The starting design is a 63-residue, three-helix minibinder directed at the damage-inducible protein DinB from Deinococcus.

Target sequence: MNVREYYTYLSGAREELWNFLRALPEADLGRPLIEDGDRFRCIKDLVLHVIDVEDHWLHDVARGGQGVSARYPHDWVRPRAEEYALPWILQYGGEVQERTRAFLASGPDLAARVRLIRDDPQGETVTLDALLWHVMTHEVRHAAQVSLLIRLLGHTPPWLDFLRFVRPQPAPAQG

Starting binder sequence: MRLRKHVDYYLRKLRRFFRSVPPEHAGTSDALKLQSLLDRLSAVRNDDEAREVLKELLFFFFQ

A model of the two together, with the target as the first chain:
């Protein structure tokens, strides 16, 4: 499975999760259930962080300063859930997602080297393919945390397993 | 230093973090790692030293 096919799954699963979260009270979304870290304490912090990471790596770094976070100002190091609401988070996330879809549809060279520190000609590089997999696997890890927090709040999280989103495929050609 | 703008940007972010973290959380694994990164970033003398710290910061912030 290539990064484009996986992003199709990931964005579909993400949209189901986002729709589920819209039905929850804002107080639940901001409840500080995580005690092990000072950066992310609640569902809203994790959702915003996932969006920040996609925006940073794919749009600020790989696409050379095309990130959109300046239009959505916040403290991405330690988000303060009381300062933002889910509709604002998802507006930011929707813009980032559409930019990623457009970027992938443009057919970028997945083997191209991406410089990790923008404007550092002596800096380390990775392939665009590796960076896309980093962003996507990062989201899967945090989506599992969000699902756990939903359950701790007394709700049943949406079923986001990859197999649920795989459509029956036409039988492969013989040969 | 070519990377001075990057260094100054992340110094501001780290200092803001430590102003906002409650004192009882200053001993967490995240806070201790960020404190070490802040100290190292404050002490960089050239682009090579800055690059090493900035790389660790980027992976920590965007992981």
């Amino acid at each position: 499975m290539n990064v484009r096919e996986y992003y199709t799954y990931l964005s579909g699963a993400r949209e189901e999760l986002w729709n589920f979260l819209r039905a929850l009270p804002e107080a639940d979304l901001g409840r500080p259930l995580i005690e092990d870290g000072d950066r992310f304490r609640c569902i809203k912090d994790l959702v915003l962080h996932v969006i920040d990471v996609e925006d940073h790596w794919l749009h600020d770094v790989a696409r050379g300063g095309q990130g959109v976070s300046a239009r959505y100002p916040h403290d991405w190091v330690r988000p303060r859930a009381e300062e933002y609401a889910l509709p604002w988070i998802l507006q930011y996330g929707g813009e980032v997602q559409e930019r990623t879809r457009a970027f992938l549809a443009s057919g970028p060279d997945l083997a191209a080297r991406v410089r990790l520190i923008r404007d550092d000609p002596q800096g380390e590089t990775v392939t665009l393919d590796a960076l896309l997999w980093h962003v996507m696997t990062h989201e899967v890890r945090h989506a599992a945390q969000v699902s756990l927090l939903i359950r701790l709040l007394g709700h049943t999280p949406p079923w986001l397993d990859f197999l649920r989103f795989v459509r029956p495929q036409p039988a492969p050609a013989q040969g | 230093m070519r990377l001075r703008k990057h260094v100054d940007y992340y110094l501001r972010k780290l200092r803001r973090f430590f102003r906002s973290v409650p004192p009882e959380h200053a001993g967490t694994s995240d806070a201790l790692k960020l404190q070490s990164l802040l100290d190292r970033l404050s002490a960089v003398r050239n682009d090579d030293e800055a690059r090493e710290v900035l790389k660790e910061l980027l992976f920590f912030f965007f992981q």

The binder sits mainly on its first and third helices. Helix 1 runs from target I117 and R118 to the target loop spanning D75 to R78. Helix 3 forms salt bridges with target D120 and E124, then places binder F62 against target V53, H56, W57 and W76. All structures and binding outcomes here are model outputs, not measurements. Mutations are always in the binder, and each candidate is built on the best design so far, called the parent sequence.

The first candidate is K13->R/L54->E. In helix 1, K13 lies against target W76 and V77, while L54 in helix 3 grazes target I117. This binder is predicted to stick far worse than the parent sequence. It has no reliable pose, so the cause is uncertain, though a carboxylate beside a hydrophobic side chain may be costly.

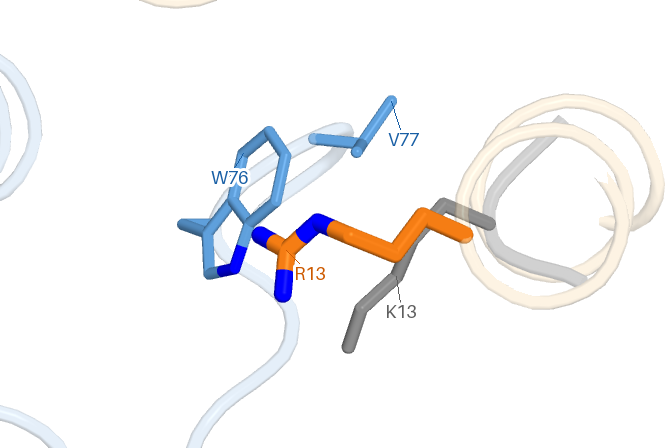
K13->R laid onto the earlier design's pose, with the old side chain gray, the new one orange, and target W76 and V77 blue. Only one of the repeated predictions is pictured each time, with dashes for its possible hydrogen bonds; the discussion ignores those that don't recur across predictions.

R51->T/F62->L alters helix 3, where R51 pairs with target D120 and F62 meets the largely aromatic patch around target H56. Following these mutations, modelled binding is far weaker, again without a dependable pose. Losing the charge, the ring or both could be responsible.

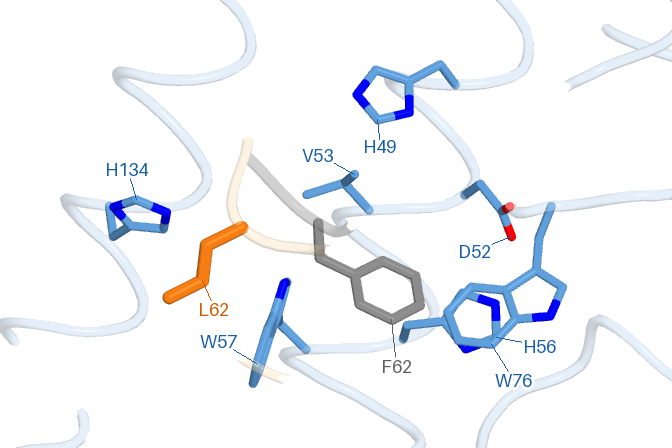
F62->L among target residues including V53, H56, W57 and W76.

In F17->Y/H25->E, helix 1 residue F17 rests on target V77 and R78, and loop residue H25 has no lasting partner. The pair is predicted to make a better binder and is carried forward. Y17 keeps the packing and E25 forms a salt bridge with target R78, although binder T28 loses its hydrogen bond to target D38. The new charge pair is a plausible cause, but neither mutation is tested alone.

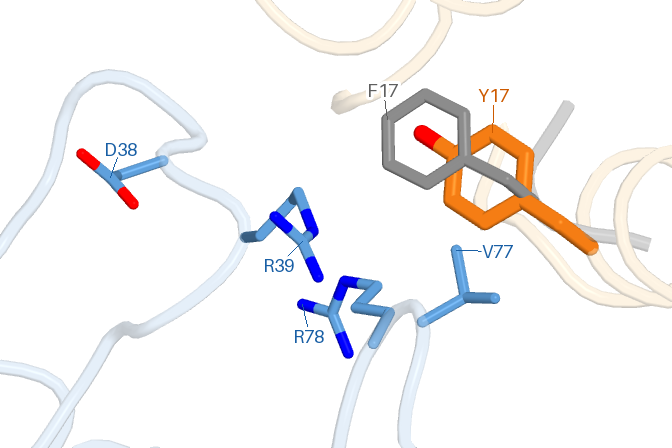
F17->Y with target D38, R39, V77 and R78.

K5->I/F60->S changes a helix 1 residue with no regular target contact and a helix 3 ring that leans on target R39. In the prediction, this set underperforms the parent sequence. I5 stays off the interface, while S60 keeps the backbone hydrogen bond to target R39 but loses the packing, which may explain the decline. Binder L58 gains contact with target W57, and binder Q63 loses its bond to target H138.

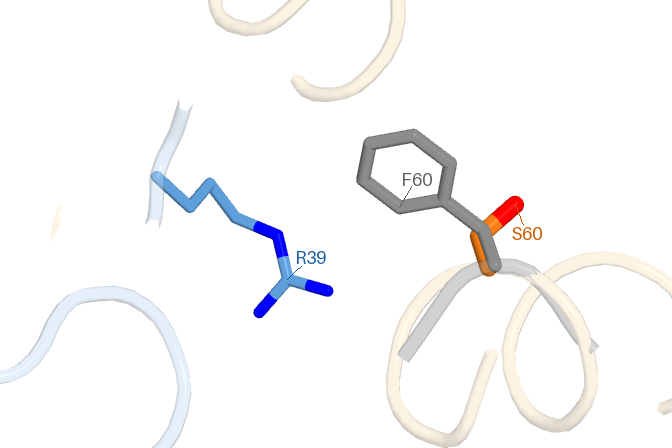
F60->S beside target R39.

F59->L replaces a helix 3 ring that only brushes target L116. Its computed effect on binding is neutral, and it is not kept. L59 makes no persistent contact, suggesting that the ring contributes little in this parent sequence.

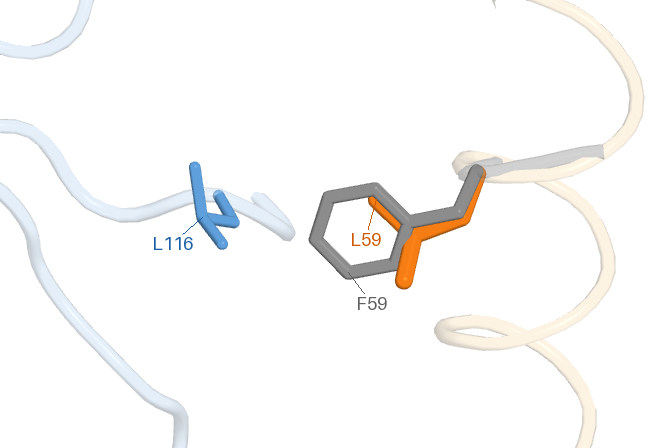
F59->L beside target L116.

S20->R lengthens a helix 1 residue that scarcely reaches target D75 and R80. The binder bearing it is predicted to stick better and becomes the parent sequence. R20 forms salt bridges with target D75 and E83, and binder E25 gains one with target R80. These pairings appear to outweigh any repulsion between R20 and the nearby target R80.

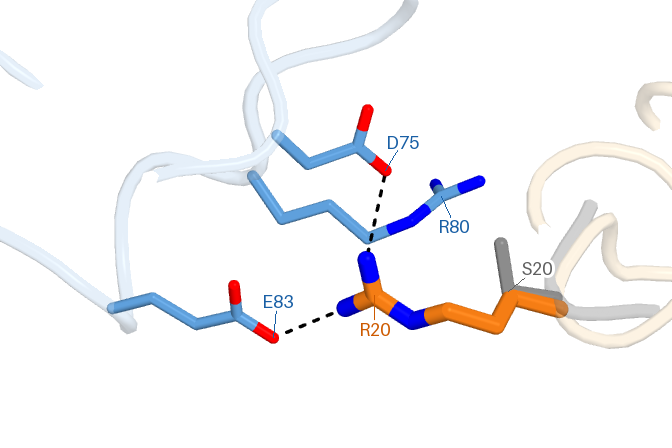
S20->R with target D75, R80 and E83.

L54->I reshapes a helix 3 side chain that now rests on target I117. Following this mutation, the binder is expected to bind about as strongly as before, and the parent sequence stands. I54 makes the same contact, so either aliphatic shape seems to serve.

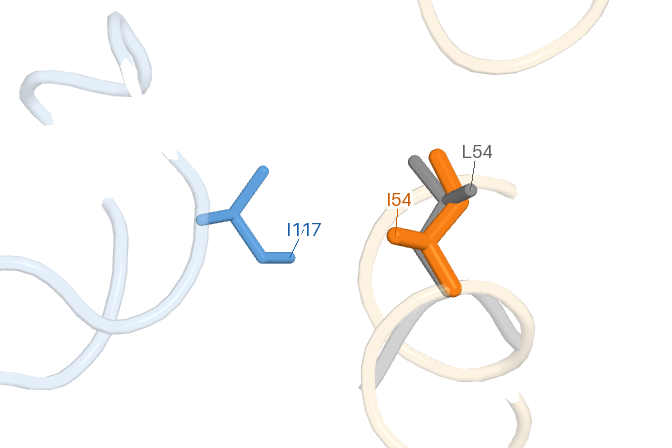
L54->I beside target I117.

L58->F enlarges a helix 3 residue in glancing contact with target H56, W57, L116 and I117. It is predicted to leave a poorer binder. F58 packs against target H56, W57 and I117, so the contacts alone do not explain the loss; the ring may crowd the site.

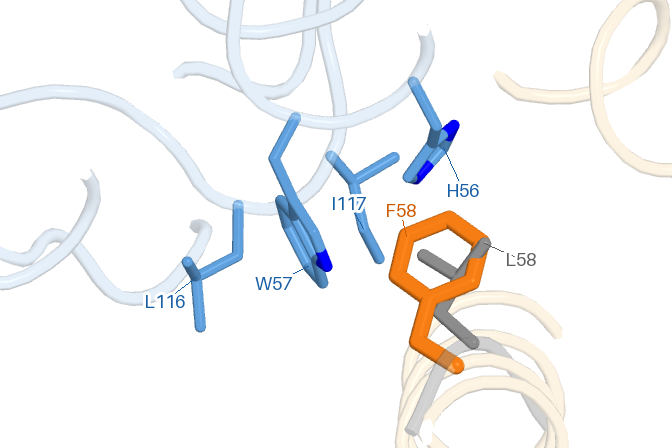
L58->F with target H56, W57, L116 and I117.

In L3->H/K13->M, L3 in the N-terminal loop touches target D120, and K13 lies on target W76. The set falls far below the parent sequence in modelled binding. Both contacts survive, and H3 adds a hydrogen bond to target D120, leaving the drop unexplained by contacts.

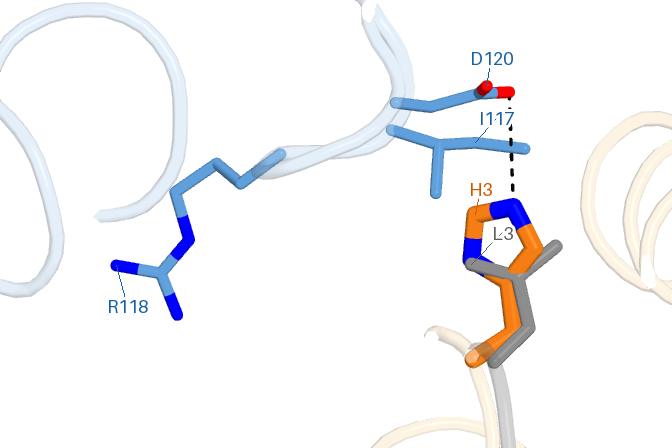
L3->H with target I117, R118 and D120.

L54->I/F61->V revisits the contact with target I117 and shrinks F61, a helix 3 residue lying against target W76 and V77. The predicted effect on binding is favorable, and both mutations are carried forward. I54 stays on target I117, while V61 retains target W76 and the backbone hydrogen bond to target R39. Binder D30 gains a salt bridge with target R39, binder F59 takes over from F62 on target W57, and binder H6 leaves target I117. Since L54->I alone is neutral, F61->V probably drives the gain, perhaps by letting neighboring residues settle differently.

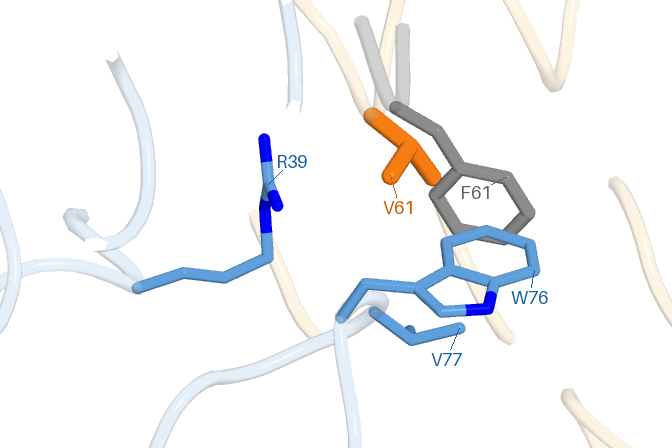
F61->V with target R39, W76 and V77.

R20->K preserves the helix 1 charge that pairs with target D75 and E83. This binder is predicted to stick about as well as the parent sequence, which is retained. K20 remains near target R80 and bridges only to target E83, suggesting that this pairing may suffice.

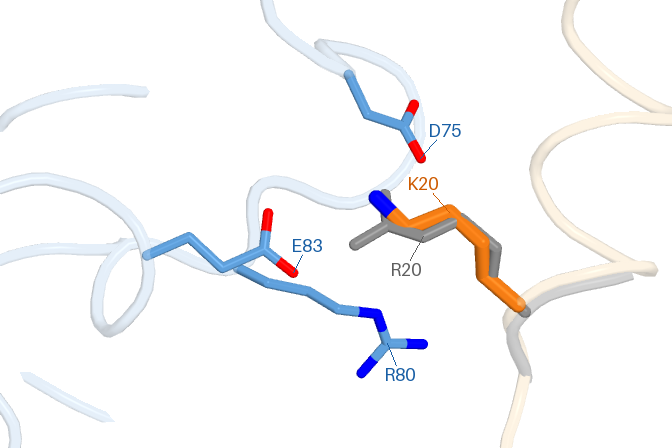
R20->K with target D75, R80 and E83.

L3->P/Y9->A changes the loop residue on target D120 and a helix 1 ring on target W76. Following these mutations, computed binding is much weaker. Neither new residue holds a target contact, and binder D30 loses its salt bridge with target R39. Lost packing at either position is a likely cause.

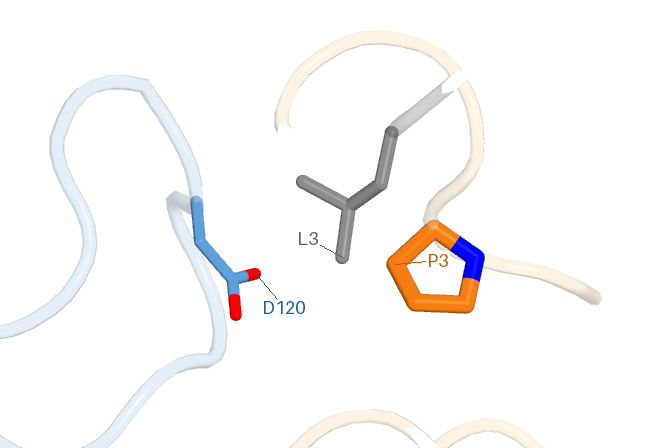
L3->P beside target D120.

Y9->F/D30->Y alters that same ring along with helix 2 residue D30, which pairs with target R39 but lies near the like-charged target D38. Binding is predicted to be essentially unchanged, and the pair is not kept. F9 still meets target W76. Y30 lies against target R39 and R78 and hydrogen-bonds to the backbone at target G37 and V77. These contacts may be offset as the salt bridge disappears, binder F60 releases target R39 and binder L34 leaves target V77.

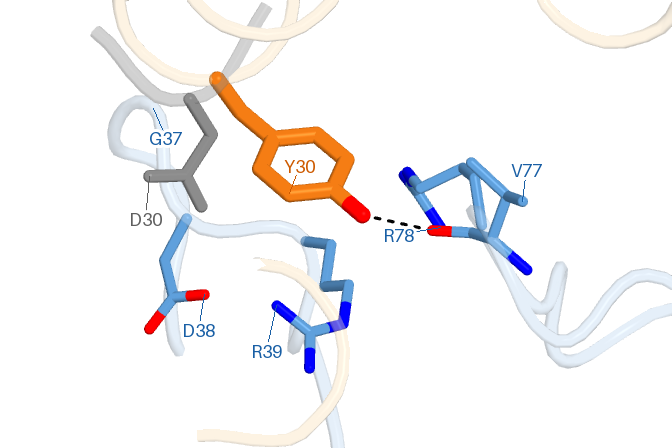
D30->Y with target G37, D38, R39, V77 and R78.

In K33->T/F62->Y, K33 of helix 2 has no stable partner, whereas F62 sits against target V53, H56 and W76. This set roughly matches the parent sequence in predicted binding and is not adopted. T33 remains unengaged. Y62 adds packing with target D52 and W57 and hydrogen bonds to target H56 and W76, while binder L57 and L58 replace Y9 on that last tryptophan. The cost of burying a hydroxyl may cancel the added bonds.

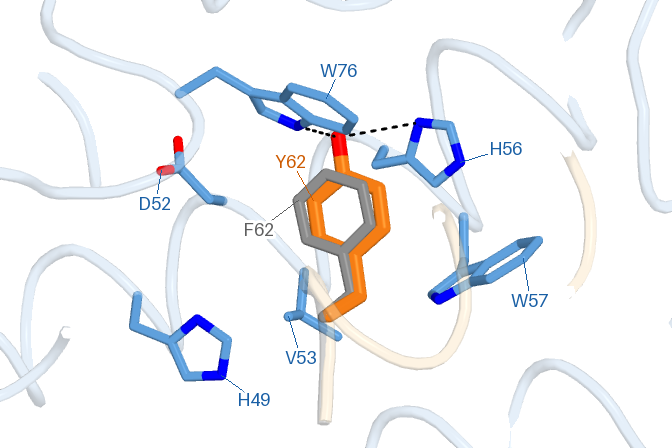
F62->Y among target H49, D52, V53, H56, W57 and W76.

Y17->N/F60->L removes the rings that cover target V77 and R78, and target R39, respectively. The computed effect on binding is strongly unfavorable. N17 keeps its neighbors and hydrogen-bonds to target D75, and binder V61 reaches target V77, but L60 retains only its backbone bond. As with F60->S, lost packing on target R39 may matter, though neither candidate isolates it.

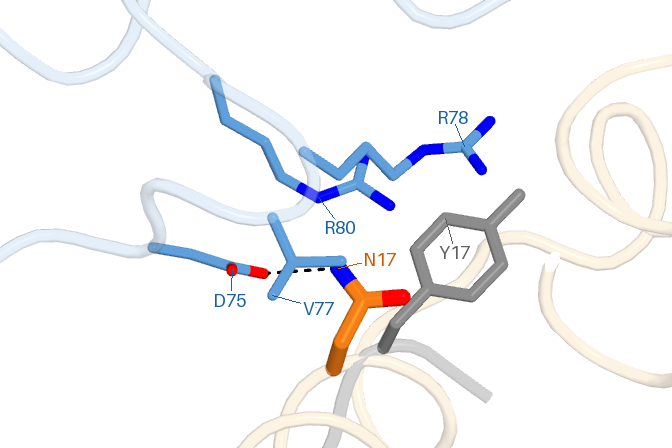
Y17->N with target D75, V77, R78 and R80.

Q63->I changes the C-terminal residue, whose backbone hydrogen-bonds to target H49, H138 and H142. The resulting binder is predicted to stick worse than the parent sequence. I63 only skims these histidines and target R141, and binder D30 loses its salt bridge with target R39. A branched, nonpolar side chain may keep the terminus from seating in this polar site.

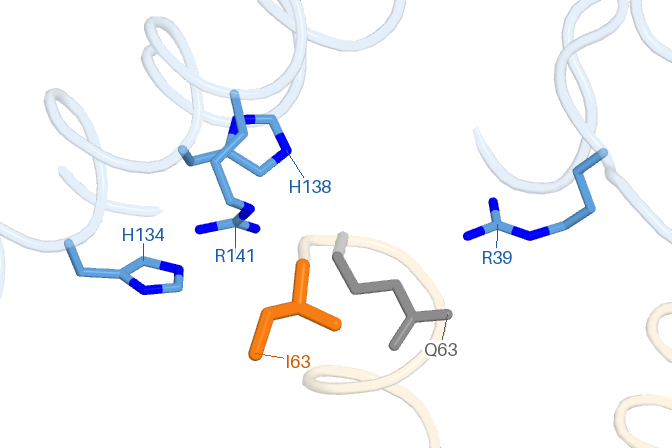
Q63->I with target R39, H134, H138 and R141.

L38->A/L58->I trims a helix 2 residue with no sustained target contact and reshapes L58, which lightly touches target W57 and its surroundings. Following these mutations, modelled binding is about as strong as before, and the parent sequence stands. A38 stays off the interface and I58 rests on target W57, suggesting that position 58 tolerates a leucine-sized group more readily than a ring.

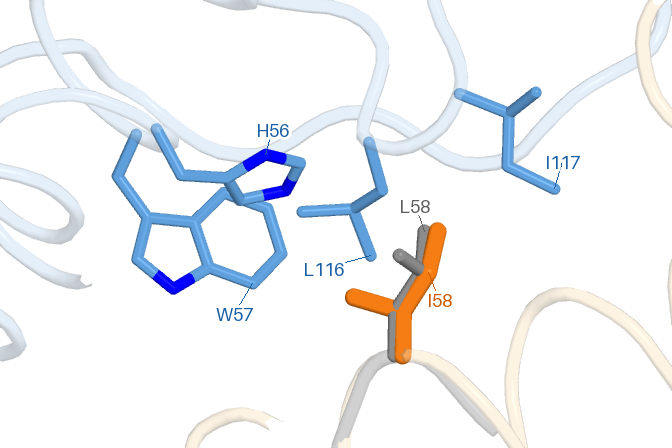
L58->I with target H56, W57, L116 and I117.

The best design overall carries F17->Y/S20->R/H25->E/L54->I/F61->V. It is predicted to bind far better than the starting design, with a confidently modelled interface.

Final binder sequence: MRLRKHVDYYLRKLRRYFRRVPPEEAGTSDALKLQSLLDRLSAVRNDDEAREVIKELLFFVFQ

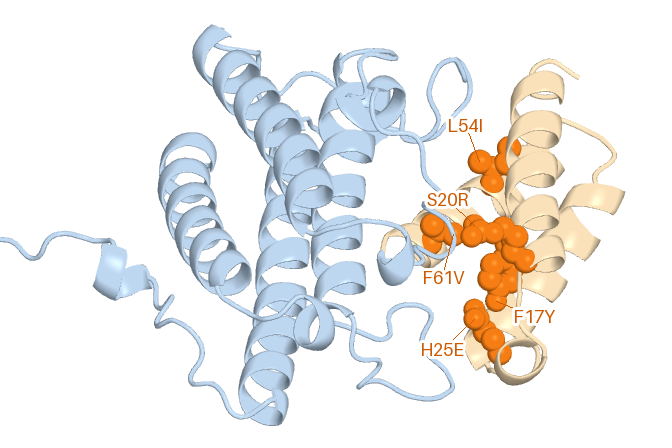
The whole final complex, with the target pale blue, the binder pale orange and the side chains that differ from the start as orange spheres.

Against this target, the predictions favor a binder anchored by its C-terminal end. That means phenylalanine at position 60 against target R39, a compact valine at 61 on target W76, phenylalanine or tyrosine at 62 in the patch around target H56, and a glutamine at 63 whose backbone reaches the target histidines. They also favor complementary charges along the target stretch from D75 to E83, with arginine or lysine at binder position 20 and glutamate at 25, the latter assessed only together with tyrosine at 17. Leucine or isoleucine suits binder positions 54 and 58.

The predictions disfavor phenylalanine at binder position 58 and isoleucine at 63. On the weaker evidence of paired mutations, they also argue for avoiding an acid at 54 and for keeping binder L3 and R51 against target D120, binder K13 on target W76, and rings at binder positions 9, 17, 60 and 62. Added contacts alone do not reliably improve predicted binding, and the gains appear to come from matching charge and side-chain size to the local surface.